# Mutating an antibody Fv against ribonuclease P protein component 1

## The starting design

The starting design is an antibody Fv modelled against ribonuclease P protein component 1 from a Candidatus Bathyarchaeota archaeon.

Target sequence: MRTPSNLAYHELIGLPVRVIDPKDNTTVFSGKVVWETKNTLIIISEKGRRLTIPKHHRVFVFKLGDKEVVLKGESIAFRPEDRTGRIDP

Starting design: VH: EVQLLESGGGLVQPGGSLRLSCAASGFTFSNYTMSWVRQAPGKGLEWVSAIGGRGGSTYYADSVKGRFTISRDNSKNTLYLQMNSLRAEDTAVYYCVKGFGRNFVLGFHIMDSWGRGTTVTVSS VL: QSVLTQPPSVSEAPGQRVTIACSGSSSYSIGLLVSWYQQLPGKAPTLLIYYDDYRASGVSDRFSGSKSGTSASLAISGLQSEDEADYYCAAFDSSREAAVFGGGTKVTVL

A model of the two together, with the target as the first chain:
Amino acid sequence: MRTPSNLAYHELIGLPVRVIDPKDNTTVFSGKVVWETKNTLIIISEKGRRLTIPKHHRVFVFKLGDKEVVLKGESIAFRPEDRTGRIDP
Amino acid sequence: EVQLLESGGGLVQPGGSLRLSCAASGFTFSNYTMSWVRQAPGKGLEWVSAIGGRGGSTYYADSVKGRFTISRDNSKNTLYLQMNSLRAEDTAVYYCVKGFGRNFVLGFHIMDSWGRGTTVTVSS
Amino acid sequence: QSVLTQPPSVSEAPGQRVTIACSGSSSYSIGLLVSWYQQLPGKAPTLLIYYDDYRASGVSDRFSGSKSGTSASLAISGLQSEDEADYYCAAFDSSREAAVFGGGTKVTVL
Repeated sequence: MRTPSNLAYHELIGLPVRVIDPKDNTTVFSGKVVWETKNTLIIISEKGRRLTIPKHHRVFVFKLGDKEVVLKGESIAFRPEDRTGRIDP
Repeated sequence: EVQLLESGGGLVQPGGSLRLSCAASGFTFSNYTMSWVRQAPGKGLEWVSAIGGRGGSTYYADSVKGRFTISRDNSKNTLYLQMNSLRAEDTAVYYCVKGFGRNFVLGFHIMDSWGRGTTVTVSS
Repeated sequence: QSVLTQPPSVSEAPGQRVTIACSGSSSYSIGLLVSWYQQLPGKAPTLLIYYDDYRASGVSDRFSGSKSGTSASLAISGLQSEDEADYYCAAFDSSREAAVFGGGTKVTVL
């Protein structure tokens, strides 16, 4: 079950997301996660465009139900199968 | 430049009420999450409450839930904190705090502008 | 309870480097984003560092942040008398939907 405290260890596909430039905290893209690799998050924008977003040097705000969860891209820069199999000690 | 000016502090008996106000200027008020942070005499900082830019989302520390109500009037660029059922442990300087970045997303736990504070004293 | 733990005080001579640790009360928090605040005597706090290691606008590069696992650090290099202050770390506690502060660290320049 995905929660704000464990989202970094769960699958992100299907979540609404905003991509933040951490230098000035502005939203540069928004959309829905459709895929990810070790170093990228692929989203579909509100206009239907497919965007490949680097995880590094980005902050991501995911919508999980009525809550927003903030993750630094470096903290999720793992292959999905490696990240979702990890157990927080 | 960002300016935040708190008012409404004072001396009150336990069980009493106060309403704090914070006048904001120098930024587009409705774009930013706002918070109240307090500091008891000789103690550290304690986050109290936050409100999203449009006023629809509110958040409270467990220590004040049910007793304090945060609100904002974006037409007046003013943040409020209604404090009811006050206790001695609520004695503190209360700071008005602006969140970082536009559109409330990450604002209330990154606190980029602080007012000078207003003092609330609850004496029994 | 989610608590950020800081040493209560640190001291060093001018020109030296100090490091202030900030650790969570639990051993998780990979996604926990840390900010750091300086409070000069008698003044309101000011933001130094956000997102673990980004400096706020106008903050000297003598201040740097880092994070490893469940522990974050603020470093002050080239320590100066005007750096005497209380320093607080802060983070978001997602289970409570709340911001939390560390207990604060008093820096003394000898």

Every structure and binding outcome here is a computed prediction, untested by experiment. Numbering is sequential along each chain. Binder residues are marked heavy or light, and all others belong to the target.

The light chain supplies most of the interface. In CDR-L2, light Y51 lies against P22, N25 and V59, hydrogen bonds to N25 and makes a backbone hydrogen bond with K72. Light Y50 and light Y54 engage P22 and K23, while light D52 and light D53 form salt bridges with K72. In CDR-L1, light I30 touches Y9 and S75, and light L33 covers V70 and K72. CDR-L3 reaches P4, S5 and K67. From CDR-H3, heavy F100 meets N25, heavy V105 meets R18 and V61, and heavy L106 meets V70.

Each step mutates the baseline, meaning the best design so far.

## Step 1: light E97D

Introduced into the binder, light E97D gives a predicted affinity that is roughly conserved. Light E97 rests against K67 and forms a salt bridge with it. Aspartate keeps the charge but is one methylene shorter, and it makes no lasting target contact. Light S94 also lets go of P4 and S5. Since these losses cost so little, the contacts probably contribute little in this design. The baseline is unchanged.

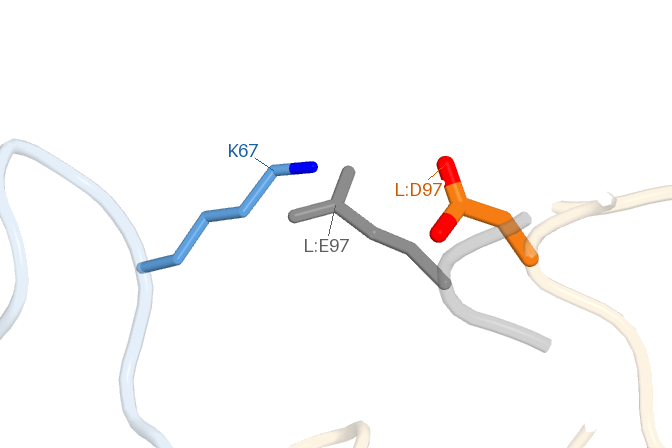
Light E97D is shown near target K67, with the old side chain gray, the new one orange and the target blue. Dashes in these pictures mark polar contacts in a single prediction; the description keeps to bonds found in a majority of the models.

## Step 2: heavy R102Y, light Y54T and light E97L

Heavy R102Y, light Y54T and light E97L likely make the Fv a far looser binder than the baseline. Heavy R102 has no stable target contact to lose. Threonine removes the ring that light Y54 lays against P22 and K23, and leucine at light 97 cannot pair with the charge of K67. The variant cannot be placed reliably on the target, so its contacts are unknown and the missing ring is only a plausible cause. The mutations are dropped.

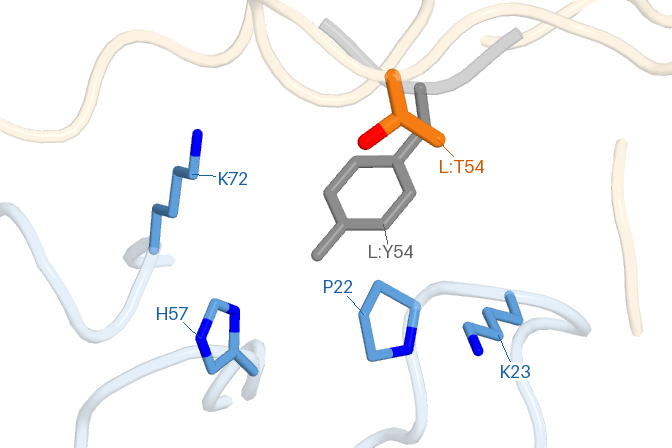
Light Y54T is shown with target P22, K23, H57 and K72.

## Step 3: heavy G101R, light Y51F and light E97D

Adding heavy G101R, light Y51F and light E97D should make binding much weaker. Heavy G101 only grazes N25, and arginine adds bulk and charge there. Phenylalanine keeps the ring of light Y51 but lacks its hydroxyl, the likely partner of N25. No dependable model shows the new contacts. Because light E97D is tolerated alone, suspicion falls on the other two mutations, although neither is isolated. The baseline stands.

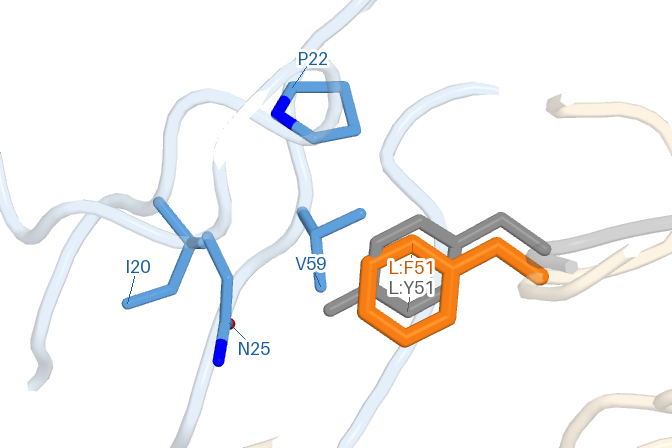
Light Y51F is shown with target I20, P22, N25 and V59.

## Step 4: heavy F100Q, heavy H109N and light L33E

Next to the baseline, the variant with heavy F100Q, heavy H109N and light L33E is predicted to bind worse. Glutamine replaces the aromatic heavy F100 beside N25, while heavy H109 has no regular target partner. Glutamate at light 33 could in principle pair with K72, but it also brings a charge to the nonpolar V70. Lost hydrophobic contact may be responsible, though the variant's placement is uncertain. None of the mutations is kept.

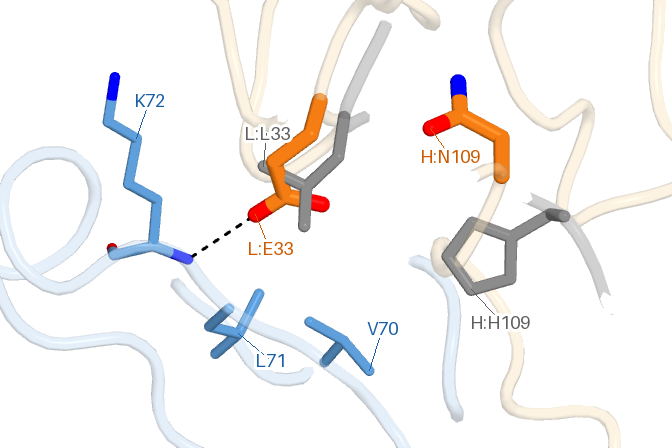
Light L33E and heavy H109N are shown with target V70, L71 and K72.

## Step 5: heavy G101V, heavy F104W and light S94N

Introduced together, heavy G101V, heavy F104W and light S94N compromise the predicted affinity. Valine restricts a backbone that glycine leaves flexible, and tryptophan enlarges heavy F104, which only brushes R18 and E68. Asparagine lengthens light S94 beside P4 and S5. CDR-H3 may accommodate the extra bulk poorly, but without a trustworthy complex the contacts cannot settle the matter. The baseline is retained.

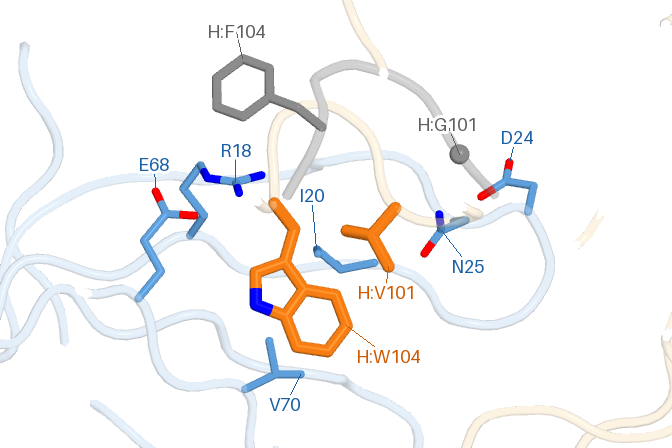
Heavy F104W and heavy G101V are shown with target R18, I20, D24, N25, E68 and V70.

## Step 6: heavy V105I, light I30V and light Y54D

Heavy V105I, light I30V and light Y54D likely make the Fv a much looser binder. The first two are modest changes, adding a carbon beside R18 and V61 and removing one beside Y9 and S75. Light Y54D is more drastic, trading the ring against P22 and K23 for a small, charged group. This echoes step 2, but remains an inference because the mutations come together and the binding geometry is unresolved. All are discarded.

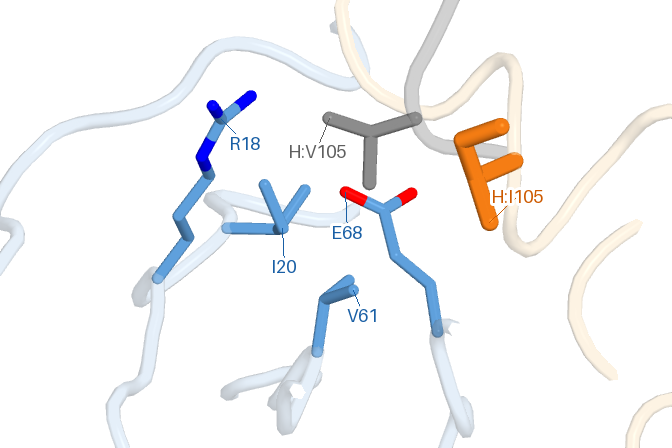
Heavy V105I is shown with target R18, I20, V61 and E68, with the variant laid onto the earlier design's pose.

## Step 7: light I30E

Adding light I30E should leave binding about the same. Isoleucine makes nonpolar contact with Y9 and S75, whereas glutamate gives this up and hydrogen bonds to Y9. Tyrosine offers both a ring and a hydroxyl, so one kind of interaction appears to substitute for the other. The baseline keeps light I30.

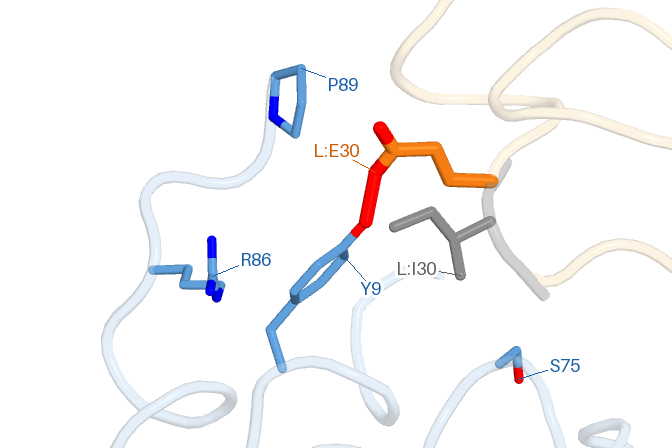
Light I30E is shown with target Y9, S75, R86 and P89.

## Step 8: light Y51L

Next to the baseline, the light Y51L variant is expected to bind far worse. Tyrosine spans P22, N25 and V59 while hydrogen bonding to N25. Leucine is hydrophobic, but it is shorter, is not flat and has no polar tip, and the variant finds no convincing position on the target. Here the loss belongs to a single mutation, suggesting that this site needs more than hydrophobicity. Light Y51 stays.

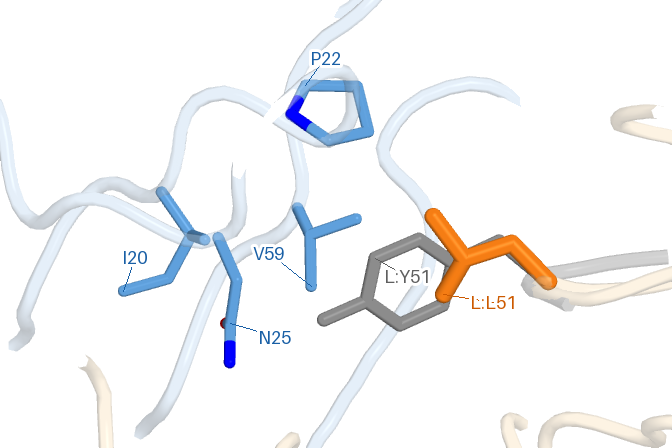
Light Y51L is shown with target I20, P22, N25 and V59.

## Step 9: heavy G101T, light Y54I and light E97L

Introduced into the binder, heavy G101T, light Y54I and light E97L give a computed affinity that is severely compromised. Branched side chains replace both the glycine near N25 and the ring against P22 and K23, and the charge facing K67 disappears. The new contacts cannot be assigned. Changes at heavy G101 and light Y54 recur among the weaker variants, so either could contribute. The starting design remains the baseline.

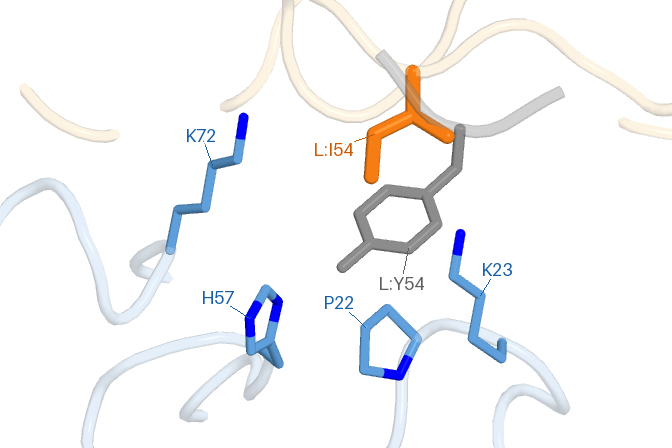
Light Y54I is shown with target P22, K23, H57 and K72.

## Step 10: light L33P

Light L33P likely makes the Fv a tighter binder than the baseline. Leucine touches V70 and K72, while proline keeps only V70, so the local contacts do not explain the gain. Elsewhere, heavy F104 settles against R18 and I20, and light D52 lies closer against K72. Heavy L106 leaves V70, and light S94 loses its hydrogen bond to the S5 backbone. Proline constrains the backbone and may shape CDR-L1 so that the whole Fv seats differently. Light L33P enters the baseline.

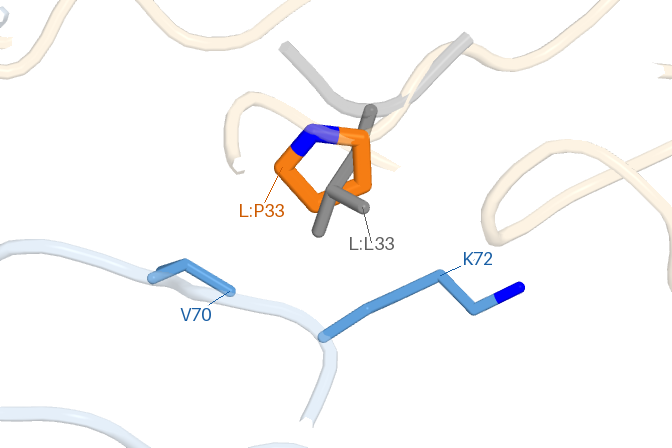
Light L33P is shown with target V70 and K72.

## Step 11: light G31F, light S94N and light E97Q

Adding light G31F, light S94N and light E97Q should make binding tighter. Light G31 only skims V70, L71, K72 and S75, whereas phenylalanine lies against A8, Y9, L71 and S75, a largely nonpolar patch suited to a ring. Light N94 keeps the serine's current contacts with P4 and V69, but hydrogen bonds to the backbone of V70 in place of E68. Light Q97 gives up the salt bridge yet still touches K67. It also meets E68 and bonds to its backbone, an approach that is probably easier for a neutral amide than for another acid.

Around them, light Y28 gains contact with S5, light Y50 with K23 and light F92 with V70. Light I30 leaves Y9, and light D52 loses its close fit against K72. No mutation can take sole credit, and all three join the baseline.

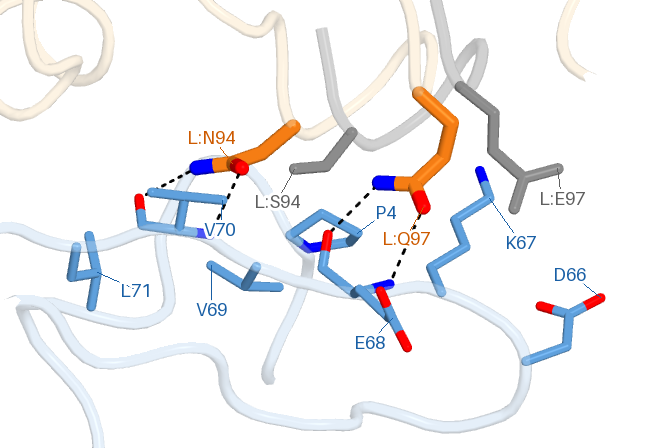
Light S94N and light E97Q are shown with target P4 and the stretch from D66 to L71.

## Step 12: heavy G101Y, light Y51N and light N94M

Next to the baseline, the variant with heavy G101Y, light Y51N and light N94M is predicted to bind far worse. A large ring replaces the glycine bordering D24 and N25, and methionine lacks the amide with which light N94 likely bonds to the V70 backbone. Asparagine at light 51 can hydrogen bond but offers little surface to P22 and V59. The complex is too uncertain to read, although step 8 suggests that losing this tyrosine could suffice. The mutations are dropped.

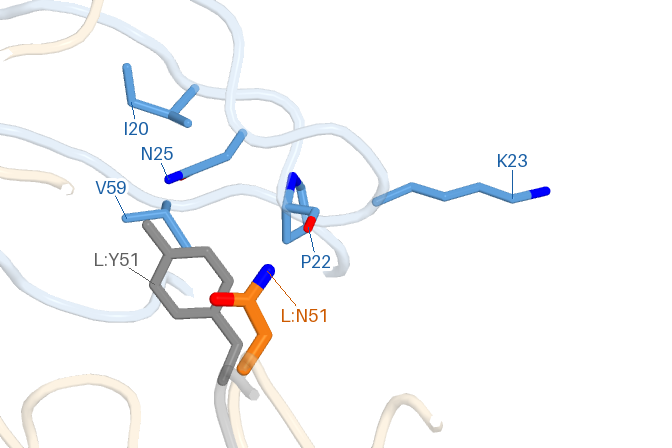
Light Y51N is shown with target I20, P22, K23, N25 and V59, with the variant laid onto the earlier design's pose.

## Step 13: heavy T33A, heavy F104N and heavy V105Y

Introduced into the binder, heavy T33A, heavy F104N and heavy V105Y give an improved predicted affinity. Neither residue at heavy 33 holds a target contact. Heavy F104, by now against I20, N25 and V61, gives way to an asparagine that hydrogen bonds to R18 and N25, including the N25 backbone. Heavy V105 scarcely reaches R18 and E68, whereas tyrosine lies against both and hydrogen bonds to E68.

Heavy L106 also gains V61, light Y28 bonds to D88 and light P33 meets K72, while light D53 loses its salt bridge. Matching polar groups to this polar surface plausibly explains the gain, though the individual effects are not separated. All three mutations are carried forward.

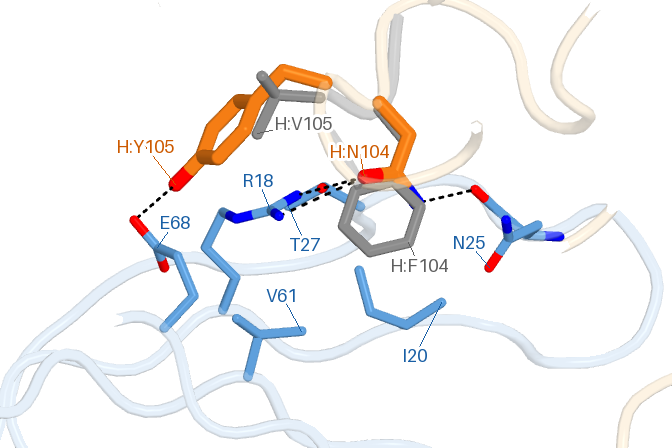
Heavy F104N and heavy V105Y are shown with target R18, I20, N25, T27, V61 and E68.

## Step 14: light R96Q

Light R96Q likely makes the binder neither appreciably tighter nor looser. Neither arginine nor glutamine maintains contact with the target, so removing the charge appears to matter little, even within CDR-L3. The baseline keeps light R96.

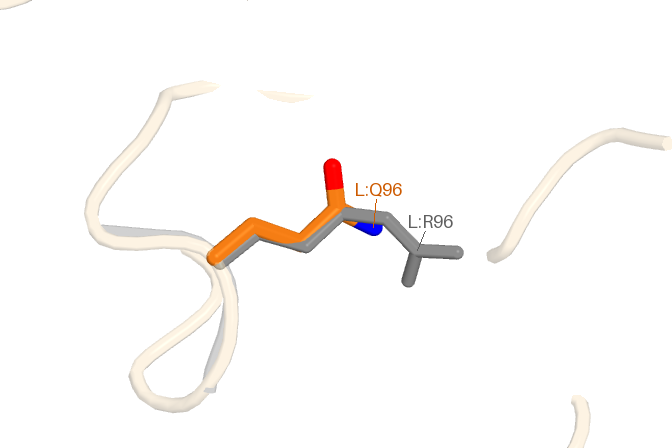
Light R96Q is shown with no target residue close enough to be drawn.

## Step 15: heavy N104R, heavy L106Y and light S95A

Adding heavy N104R, heavy L106Y and light S95A should make binding weaker. Arginine loses the hydrogen bonds of heavy N104 and finds no stable partner, perhaps because it is too long and is repelled by R18. Heavy Y106 keeps the leucine's contact with V61 but not E68, and light 95 stays at the fringe of P4 and S5. Heavy Y105 also disengages from E68, and heavy F100 from K23, suggesting a disturbance across CDR-H3. The baseline is unchanged.

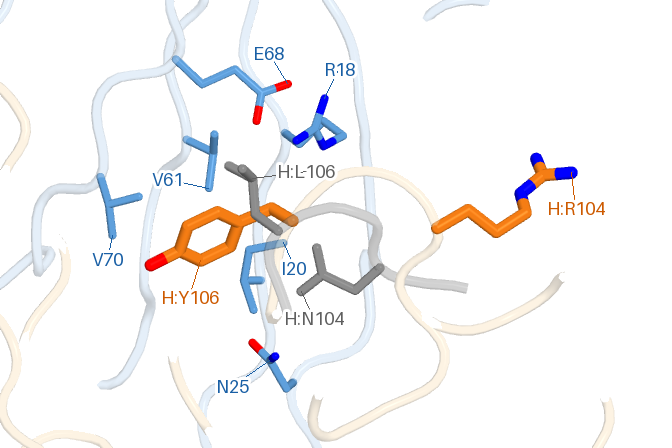
Heavy L106Y and heavy N104R are shown with target R18, I20, N25, V61, E68 and V70.

## The final design

The best design is that of step 13, which has a confidently modelled interface and is predicted to bind far better than the start. It carries heavy T33A, F104N and V105Y, together with light G31F, L33P, S94N and E97Q.

Final design: VH: EVQLLESGGGLVQPGGSLRLSCAASGFTFSNYAMSWVRQAPGKGLEWVSAIGGRGGSTYYADSVKGRFTISRDNSKNTLYLQMNSLRAEDTAVYYCVKGFGRNNYLGFHIMDSWGRGTTVTVSS VL: QSVLTQPPSVSEAPGQRVTIACSGSSSYSIFLPVSWYQQLPGKAPTLLIYYDDYRASGVSDRFSGSKSGTSASLAISGLQSEDEADYYCAAFDNSRQAAVFGGGTKVTVL

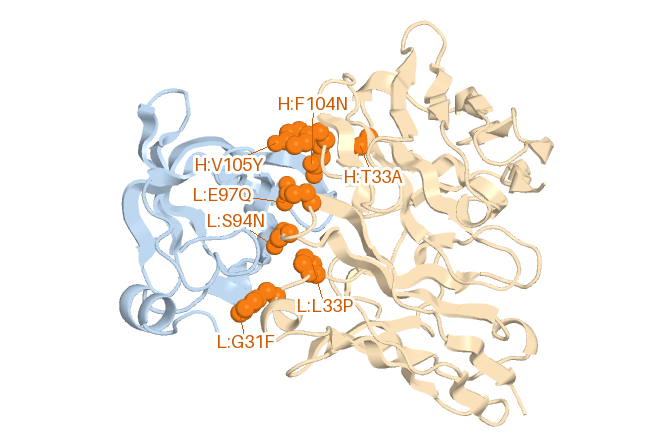
The whole final complex is shown with the target pale blue, the binder pale orange and the side chains that differ from the start as orange spheres.

## What this target wants from a binder

The predictions favor tyrosines around target P22, K23 and N25. The evidence is strongest for light Y51, which is supported by light Y50, light Y54 and the aromatic heavy F100, while the acidic light D52 pairs with K72. They also favor proline at light 33, a ring at light 31 against A8, Y9 and L71, and neutral amides at light 94 and 97 that bond to the target backbone at V70 and E68. In CDR-H3, the preferred combination is a short amide at heavy 104 between R18 and N25, tyrosine at heavy 105 reaching E68, and leucine at heavy 106 against V61. Light 30 and light 96 tolerate the single changes tried.

The clearest thing to avoid is replacing light Y51. The predictions also discourage removing the ring of light Y54, adding a side chain at heavy G101, placing an acid at light 33, and putting arginine or tryptophan at heavy 104, although these cautions rest only on combined mutations.